Antibody mutations against a NikR nickel-binding domain

The target is a Fervidicoccus protein containing the C-terminal nickel-binding domain of the transcription factor NikR.

Target sequence: MYVAQMKWKTSEGNVAGALLIHYNHEVRGLEEKLTDTQHDFLDVIVSSLHVHLTKEECMLVVVVKGDVKRIRELVDEISKLRGIKSWQFSSVNLVT

Starting antibody Fv, heavy (HC) and light (LC) chains: VH: QVQLVQSGAEVKKPGSSVKVSCKASGGSLNKRGVSWVRQAPGQGLEWMGGISLFFDDTNYAQKFQGRVTITADESSAYMELSSLRSEDTAVYYCATGEGPLPSTYLNYWGQGTLVTVSS VL: DIQMTQSPSTLSASVGDRVTITCRASQNINNKLAWYQQKPGKAPNLLIYKASRLETGVPSRFSGSGSGTEFTLTISSLQPDDLATYYCQQYYSLSTFGQGTKVEVK

A model of the two together, with the target as the first chain:
């Protein structure tokens, strides 16, 4: 199986993928920061999906396509926000 | 908050190698990049390289390519510098940001490890 | 590697003065610029990231500006506690520090 993780090692090229963010929506200011961060990365964001999981917890799925350096920056920016419980990223190789 | 605790000071002879360790507590290195930065006495900061376990990515500054090896596991990072010379005498810092990039701005710093290279 | 040049190398100023330190990159680094303060015998402390964003706990008298190749760190009213050496860092491609600016209080 050839996995998208091989593209991470080169740090160049284009990838597509999804960033899954599990967070506590009751953390003050977190949802505003998530929205602001997405606005900074519109060049690589295709769409996003917000799901209420429980009374206190939400899941945000951010679908991305574009420059791998920009997508790695997006992951880095999201990962540092207070109130993120976990995050995961899966990518696919773009075959042309 | 992550805390970084480094191994103790070392005295080395020219031509030998040194391996400095950096233990993370209060957080995992699985999703945090680690950089190594050194500072010779009276001199400025010099970035040596960085590692990201998440991205499976290790980068080195051109000056150190071939002499430095940076490795990590979920709890610790290591920097090994080979073929030591007197100008490698410096304080060696490990440092990390909040996210997985191997080279980024650095929120948390270890206490530093003095490596002295003398005959 | 991208080179970073700071000026001045040493700066003397009085308490209350506005202090400006500049940092120039050898190529465009967008806003991937951080500033650090280092006091003698201690590890550096992050002040500013993304050229202008203040790290948590850093006094508001510190500010950063610039993008591309030219950046400034400003201390609006110098305090005795600001006696330190200041470094810029690019993190656009690999990473490189400037040579430092030592700030002395008259």
């Amino acid at each position: 199986m050839y996995v998208a993780q091989m593209k991470w090692k080169t740090s160049e090229g284009n990838v597509a993928g999804a960033l899954l963010i599990h967070y506590n929506h009751e953390v003050r200011g977190l949802e505003e920061k998530l929205t602001d961060t997405q606005h900074d990365f519109l060049d690589v964001i295709v769409s996003s999906l917000h799901v209420h999981l429980t009374k206190e917890e939400c899941m945000l799925v951010v679908v991305v396509k574009g420059d791998v350096k920009r997508i790695r920056e997006l992951v880095d920016e999201i990962s540092k926000l207070r109130g993120i419980k976990s995050w995961q990223f899966s990518s696919v190789n773009l075959v042309t | 908050q992550v805390q970084l605790v480094q191994s103790g000071a070392e005295v080395k002879k020219p031509g030998s190698s040194v391996k400095v360790s950096c233990k993370a507590s209060g957080g995992s290195l699985n999703k945090r990049g680690v950089s190594w930065v050194r500072q010779a006495p009276g001199q400025g900061l010099e970035w040596m390289g960085g590692i990201s376990l998440f991205f499976d990515d290790t980068n080195y500054a051109q000056k150190f390519q071939g002499r430095v090896t940076i490795t990590a596991d979920e709890s610790s990072a290591y920097m090994e510098l080979s073929s030591l010379r007197s100008e490698d005498t410096a304080v060696y810092y490990c440092a990390t940001g909040e996210g997985p990039l191997p080279s980024t701005y650095l929120n948390y710093w270890g206490q530093g490890t003095l490596v002295t290279v003398s005959s | 590697d991208i080179q970073m040049t700071q000026s001045p190398s040493t700066l003397s100023a009085s308490v209350g003065d506005r202090v400006t330190i500049t940092c120039r990159a050898s190529q465009n680094i967008n806003n991937k610029l951080a500033w650090y303060q280092q006091k003698p015998g201690k590890a550096p402390n992050l002040l500013i990231y993304k050229a202008s964003r203040l790290e948590t706990g850093v006094p508001s008298r510190f500010s950063g500006s610039g993008s591309g190749t030219e950046f400034t760190l400003t201390i609006s009213s110098l305090q005795p506690d600001d006696l330190a050496t200041y470094y810029c860092q690019q993190y656009y491609s690999l990473s490189t520090f400037g040579q430092g600016t030592k700030v002395e209080v008259k």

The target's site combines helical residues (Trp8, Lys9, Arg72, Glu73, Val75, Asp76, Glu77, Ser79, Lys80), strand residues (Trp87, Gln88, Phe89) and Ser11 in a loop. Antibody residues carry HC or LC and are numbered sequentially along each chain; unprefixed residues are the target's. All structures and binding changes here are computed, not measured in a lab. Each candidate is compared with the parent, the best design so far.

Would mutating HC phenylalanine 55 to leucine and LC tyrosine 49 to phenylalanine disrupt binding? HC Phe55 rests against Trp8 and Arg72, while LC Tyr49 has no steady contact. Yes, predicted binding weakens, and no reliable pose emerges. Leucine may cover those broad side chains less well than a ring, though either mutation could be responsible.

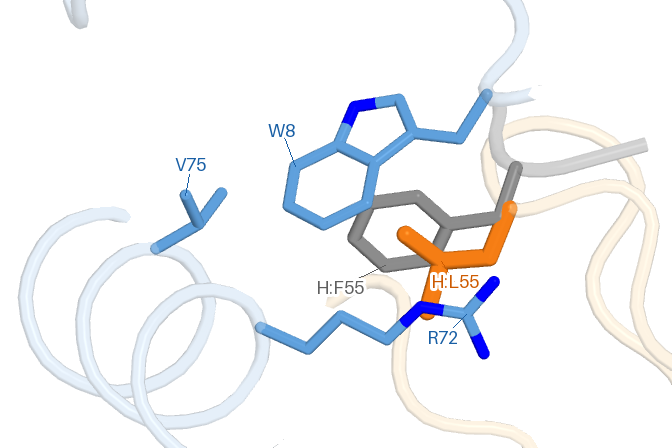
HC phenylalanine 55 (gray) to leucine (orange), with target Trp8, Arg72 and Val75 (blue). Only one of the repeated predictions is pictured each time, with dashes for its possible hydrogen bonds; only those that persist from model to model count as bonds in the text.

Is a candidate with HC glycine 99 to serine and LC arginine 53 to tyrosine a downgrade? HC Gly99 grazes Asp76 and Ser79; LC Arg53 makes no lasting contact. Yes, a large predicted downgrade. The complex cannot be placed confidently, perhaps because the HC loop has no room for a side chain here.

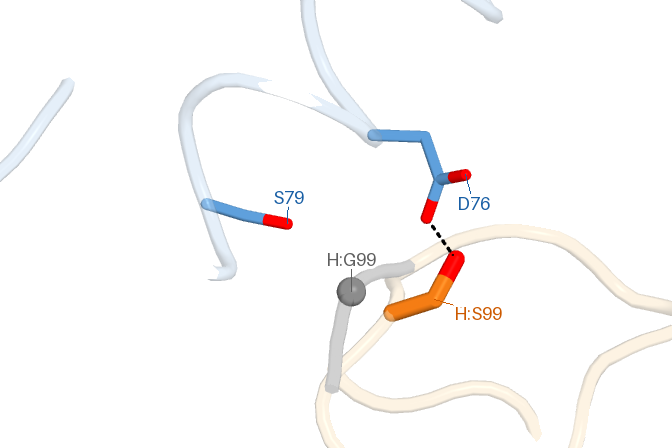
HC glycine 99 to serine, with Asp76 and Ser79.

What happens with HC phenylalanine 55 to tryptophan and LC lysine 50 to tyrosine? The phenylalanine touches Trp8 and Arg72, and the lysine forms a salt bridge with Glu77. Predicted binding improves, making this the parent. HC Trp55 lies against Arg72, Val75 and Phe89, and LC Tyr50 hydrogen-bonds to Glu77. HC Phe54 gains Phe89, while HC Asp56 loses its salt bridge to Lys9. Broader ring contacts may outweigh the lost charge pairs.

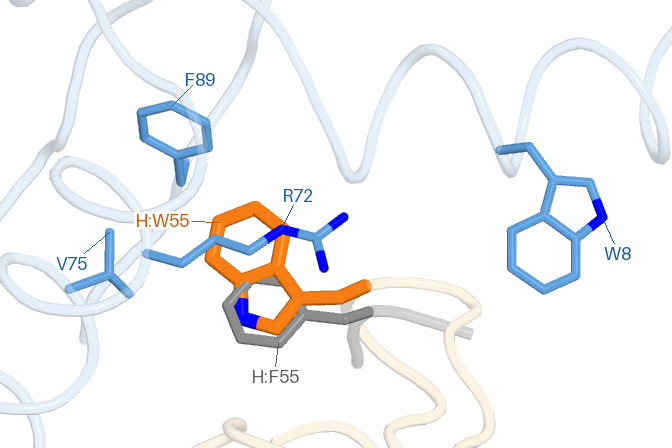
HC phenylalanine 55 to tryptophan, with Trp8, Arg72, Val75 and Phe89.

Do HC lysine 31 to asparagine and HC proline 100 to phenylalanine make a better or worse binder? The lysine lies along Trp87 and hydrogen-bonds to its backbone; the proline nestles against Val75, Asp76 and Trp87. A far worse one, by prediction, with no dependable pose. Asparagine may fall short of the strand, or phenylalanine may crowd the proline's niche.

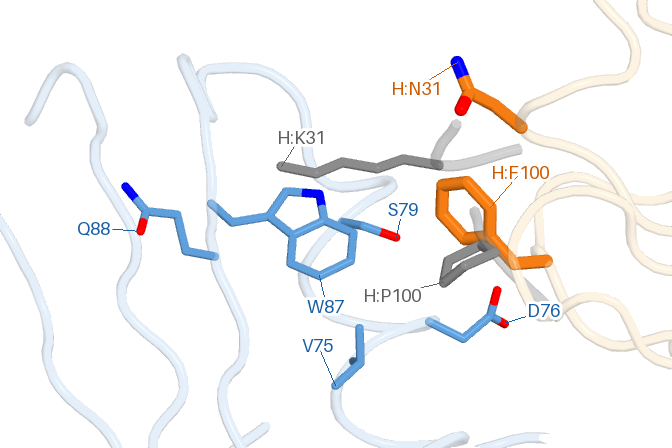
HC lysine 31 to asparagine and HC proline 100 to phenylalanine, with Val75, Asp76 and Trp87.

Is binding tighter, looser or the same with HC phenylalanine 54 to valine and HC glycine 99 to valine? The ring contacts Trp87 and Phe89, and the glycine brushes Asp76 and Ser79. Much looser, according to the model, which finds no convincing arrangement. Lost aromatic contact and crowding beside the helix are both plausible causes.

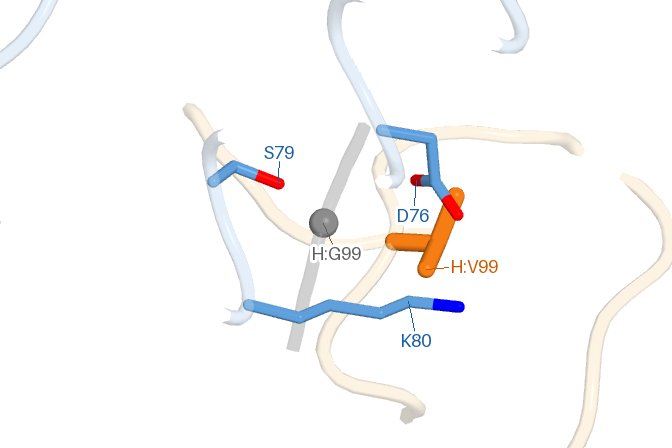
HC glycine 99 to valine, overlaid on the parent's pose, with Asp76, Ser79 and Lys80.

What is the consequence of HC threonine 104 to serine and HC tyrosine 105 to phenylalanine? The threonine skims Asp76 and Lys80, while the tyrosine leans on Lys80 and hydrogen-bonds to it. Predicted binding is about unaltered, so the parent stays. HC Phe105 still touches Lys80, and HC Ser104 supplies a hydrogen bond, possibly compensating. Elsewhere, HC Trp55 gains a backbone hydrogen bond to Arg72, and LC Tyr50 loses its bond to Glu77.

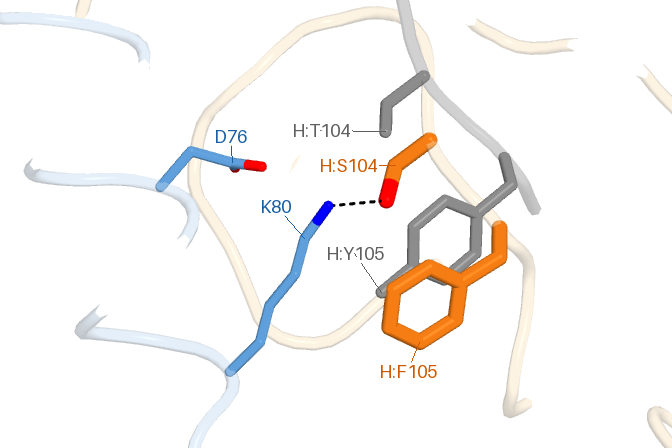
HC threonine 104 to serine and HC tyrosine 105 to phenylalanine, with Asp76 and Lys80.

Would HC phenylalanine 54 to tyrosine and HC tyrosine 105 to glutamate disrupt binding? The first sits against Trp87 and Phe89, and the second hydrogen-bonds to Lys80. No, predicted binding is enhanced, and both mutations carry forward. HC Tyr54 touches Trp8 and Trp87 and hydrogen-bonds to the Phe89 backbone, while HC Glu105 forms a salt bridge with Lys80. Either new polar link could help. HC Trp55 also reaches Trp8, and LC Tyr50 meets Lys80 but loses its hydrogen bond to Glu77.

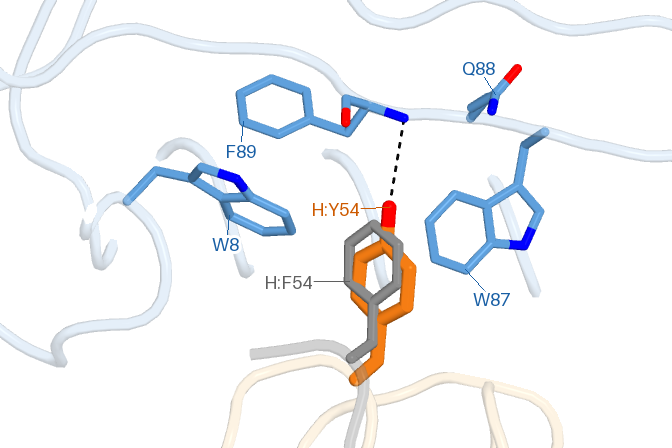
HC phenylalanine 54 to tyrosine, with Trp8, Trp87, Gln88 and Phe89.

Should HC tyrosine 54 to phenylalanine with HC aspartate 56 to asparagine count as a downgrade? The tyrosine contacts Trp8, Trp87 and the Phe89 backbone; the aspartate rests on Lys9. No, the prediction is a lateral move, and the parent stands. HC Phe54 lies against Trp87 and Phe89, and HC Asn56 only grazes Lys9. The hydroxyl seems dispensable, hinting that HC Glu105 contributed more to the preceding gain.

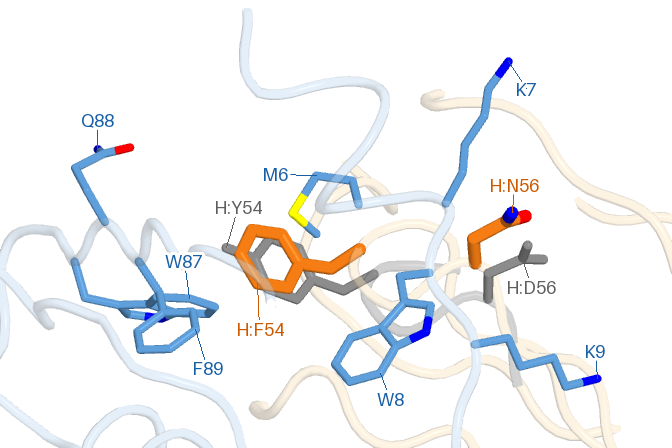
HC tyrosine 54 to phenylalanine and HC aspartate 56 to asparagine, with Trp8, Lys9, Trp87 and Phe89.

How does binding respond to HC glutamate 98 to glutamine and HC proline 100 to lysine? The glutamate lightly touches Ser79 and Lys80, and the proline fits against Asp76 and Trp87. It is predicted to deteriorate sharply, leaving no trustworthy pose. Both candidates lacking this proline fare badly, suggesting that its compact, rigid ring matters, although neither isolates it.

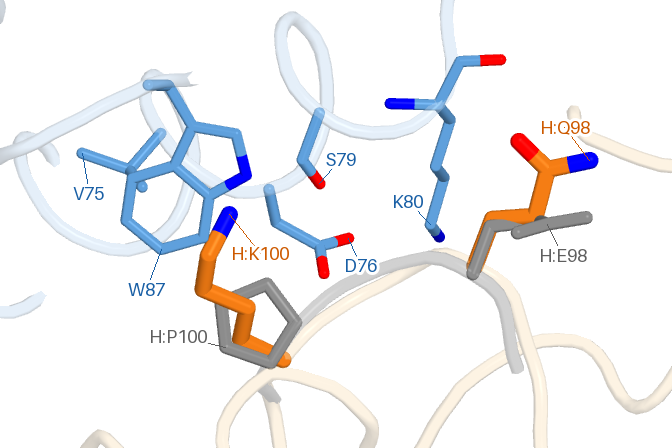
HC glutamate 98 to glutamine and HC proline 100 to lysine, overlaid on the parent's pose, with Asp76, Lys80 and Trp87.

Is the binder better or worse with HC tyrosine 54 to phenylalanine and HC tryptophan 55 to phenylalanine? The tyrosine touches Trp8, Trp87 and the Phe89 backbone; the tryptophan spans Trp8, Arg72, Val75 and Phe89. Neither: predicted binding stays comparable, and the parent is kept. HC Phe54 retains Trp8 and Trp87, and HC Phe55 retains Trp8 and Arg72. Plain rings apparently suffice, so the earlier gain with HC Trp55 may owe something to LC Tyr50.

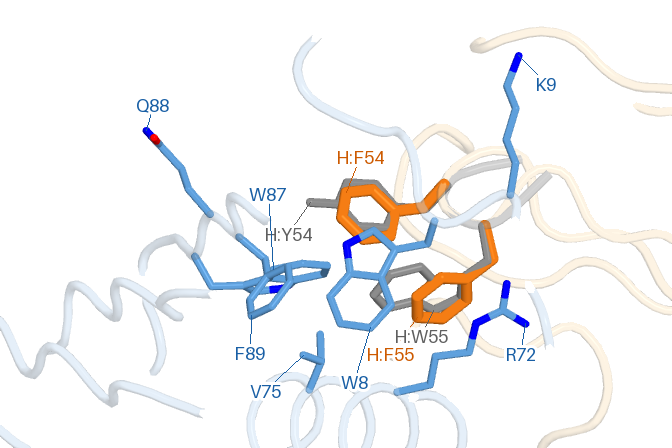
HC tyrosine 54 and HC tryptophan 55, each to phenylalanine, with Trp8, Arg72, Val75, Trp87 and Phe89.

What is the verdict on HC glutamate 98 to leucine and HC threonine 104 to serine? The glutamate sits at the fringe of Ser79 and Lys80, and in this parent the threonine hydrogen-bonds to Lys80. Binding is predicted to be tighter, and this candidate becomes the parent. HC Leu98 remains marginal, and HC Ser104 has no steady contact, so the contacts do not explain the gain.

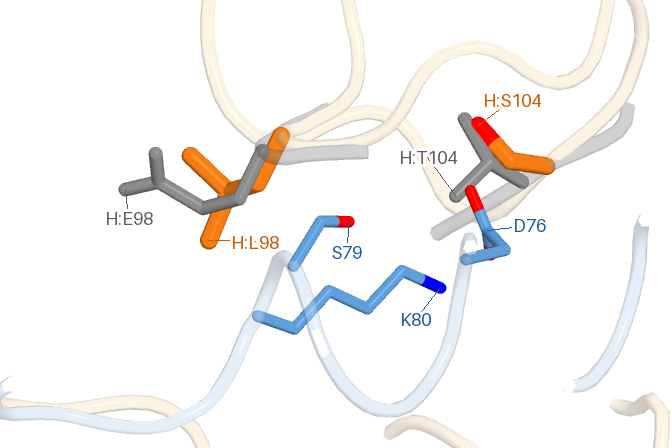
HC glutamate 98 to leucine and HC threonine 104 to serine, with Asp76, Ser79 and Lys80.

What follows from HC glycine 99 to arginine and LC tyrosine 50 to glutamine? The glycine skirts Asp76, Ser79 and Lys80; the tyrosine lies on Glu77 and now hydrogen-bonds to Lys80. Predicted binding is greatly reduced, with no settled pose. Arginine may be too bulky here, and losing the ring beside Glu77 could add to the cost.

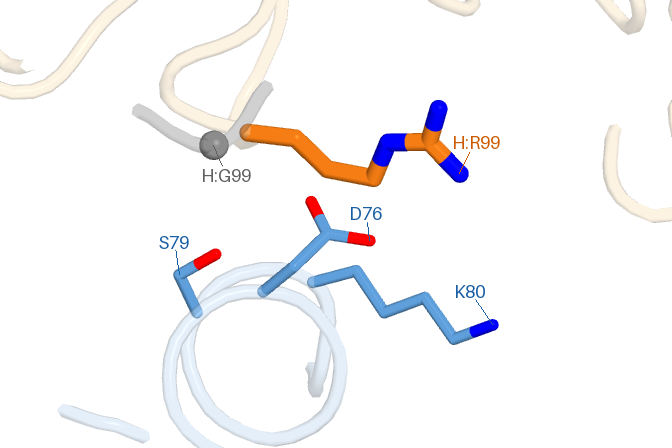
HC glycine 99 to arginine, with Asp76, Ser79 and Lys80.

Would HC tyrosine 54 to leucine and HC glycine 99 to aspartate disrupt binding? The tyrosine touches Trp87 and bonds to the Phe89 backbone, while the glycine just reaches Asp76, Ser79 and Lys80. Yes, severely in the model, and the pose is uncertain. Small, branched, positive and negative replacements for this glycine all accompany large losses, suggesting a need for space or backbone flexibility, though each comes with another mutation.

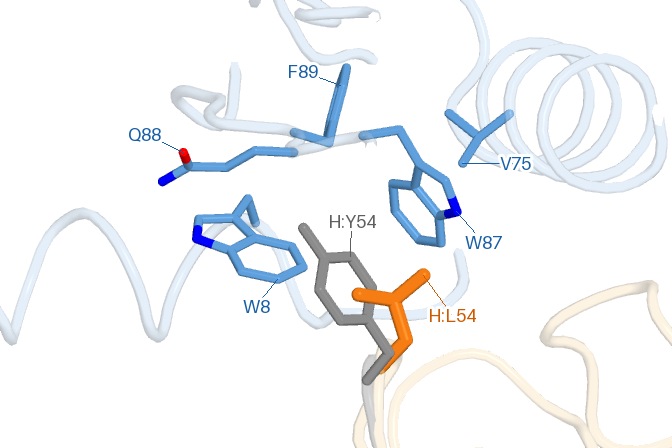
HC tyrosine 54 to leucine, overlaid on the parent's pose, with Trp8, Val75, Trp87 and Phe89.

Is a candidate with HC aspartate 57 to proline and HC leucine 98 to proline a step down? The aspartate forms a salt bridge with Arg72, and the leucine grazes Ser79 and Lys80. Yes, a steep predicted drop. HC Pro57 scarcely reaches Arg72, while HC Pro98 presses against Lys80. The lost salt bridge may be responsible, or the prolines may distort their loops.

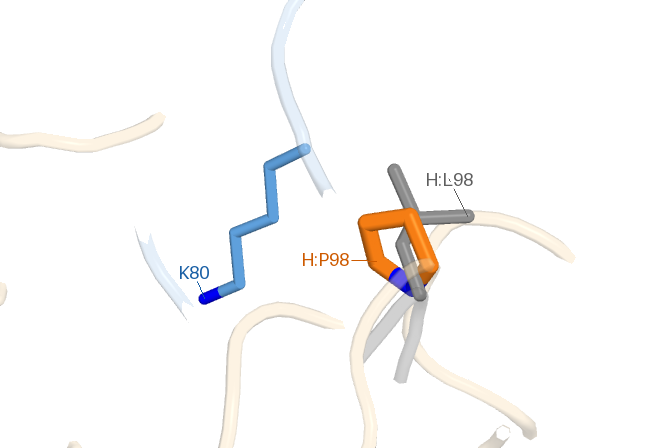
HC leucine 98 to proline, with Lys80.

What happens with HC tyrosine 54 to histidine and HC aspartate 56 to asparagine? The tyrosine contacts Trp87 and the Phe89 backbone; the aspartate brushes Lys9. Predicted binding deteriorates. HC His54 keeps Trp87 but loses the hydrogen bond, and HC Asn56 stays peripheral. Because this asparagine is tolerated alongside HC Phe54, which also lacks that bond, histidine's smaller, more polar ring is the likelier cause.

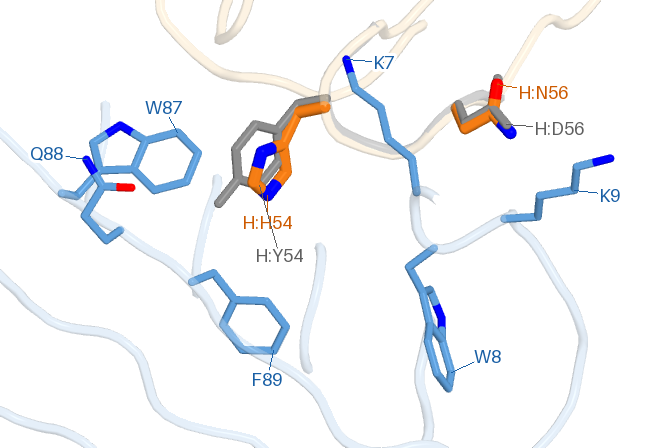
HC tyrosine 54 to histidine and HC aspartate 56 to asparagine, with Trp8, Lys9, Trp87 and Phe89.

The best design carries HC Tyr54, HC Trp55, HC Leu98, HC Ser104, HC Glu105 and LC Tyr50. Its predicted binding is far better than the starting antibody's, with moderate confidence in the interface.

Final sequence: VH: QVQLVQSGAEVKKPGSSVKVSCKASGGSLNKRGVSWVRQAPGQGLEWMGGISLYWDDTNYAQKFQGRVTITADESSAYMELSSLRSEDTAVYYCATGLGPLPSSELNYWGQGTLVTVSS VL: DIQMTQSPSTLSASVGDRVTITCRASQNINNKLAWYQQKPGKAPNLLIYYASRLETGVPSRFSGSGSGTEFTLTISSLQPDDLATYYCQQYYSLSTFGQGTKVEVK

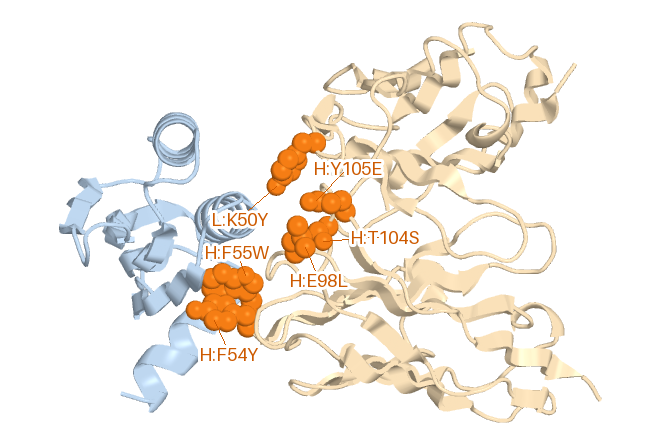
The final complex, with the target pale blue, the binder pale orange and mutated side chains as orange spheres.

The predictions favor aromatic rings against the target's Trp8, Val75, Trp87 and Phe89: tyrosine or phenylalanine at HC 54, and tryptophan or phenylalanine at HC 55. Along the helix, they favor acids facing the basic residues, HC Asp57 at Arg72 and HC Glu105 at Lys80, with LC Tyr50 across Glu77 and Lys80. The best design also keeps HC Lys31 at the Trp87 backbone, HC Pro100 against Asp76 and Trp87, and the untested HC Leu101 against Arg72 and Asp76.

Since mutations come in pairs, individual effects remain inferences. With that caution, the predictions favor keeping HC Gly99 and HC Pro100, and avoiding aliphatic residues at HC 54 or 55, histidine at HC 54, and paired prolines at HC 57 and 98.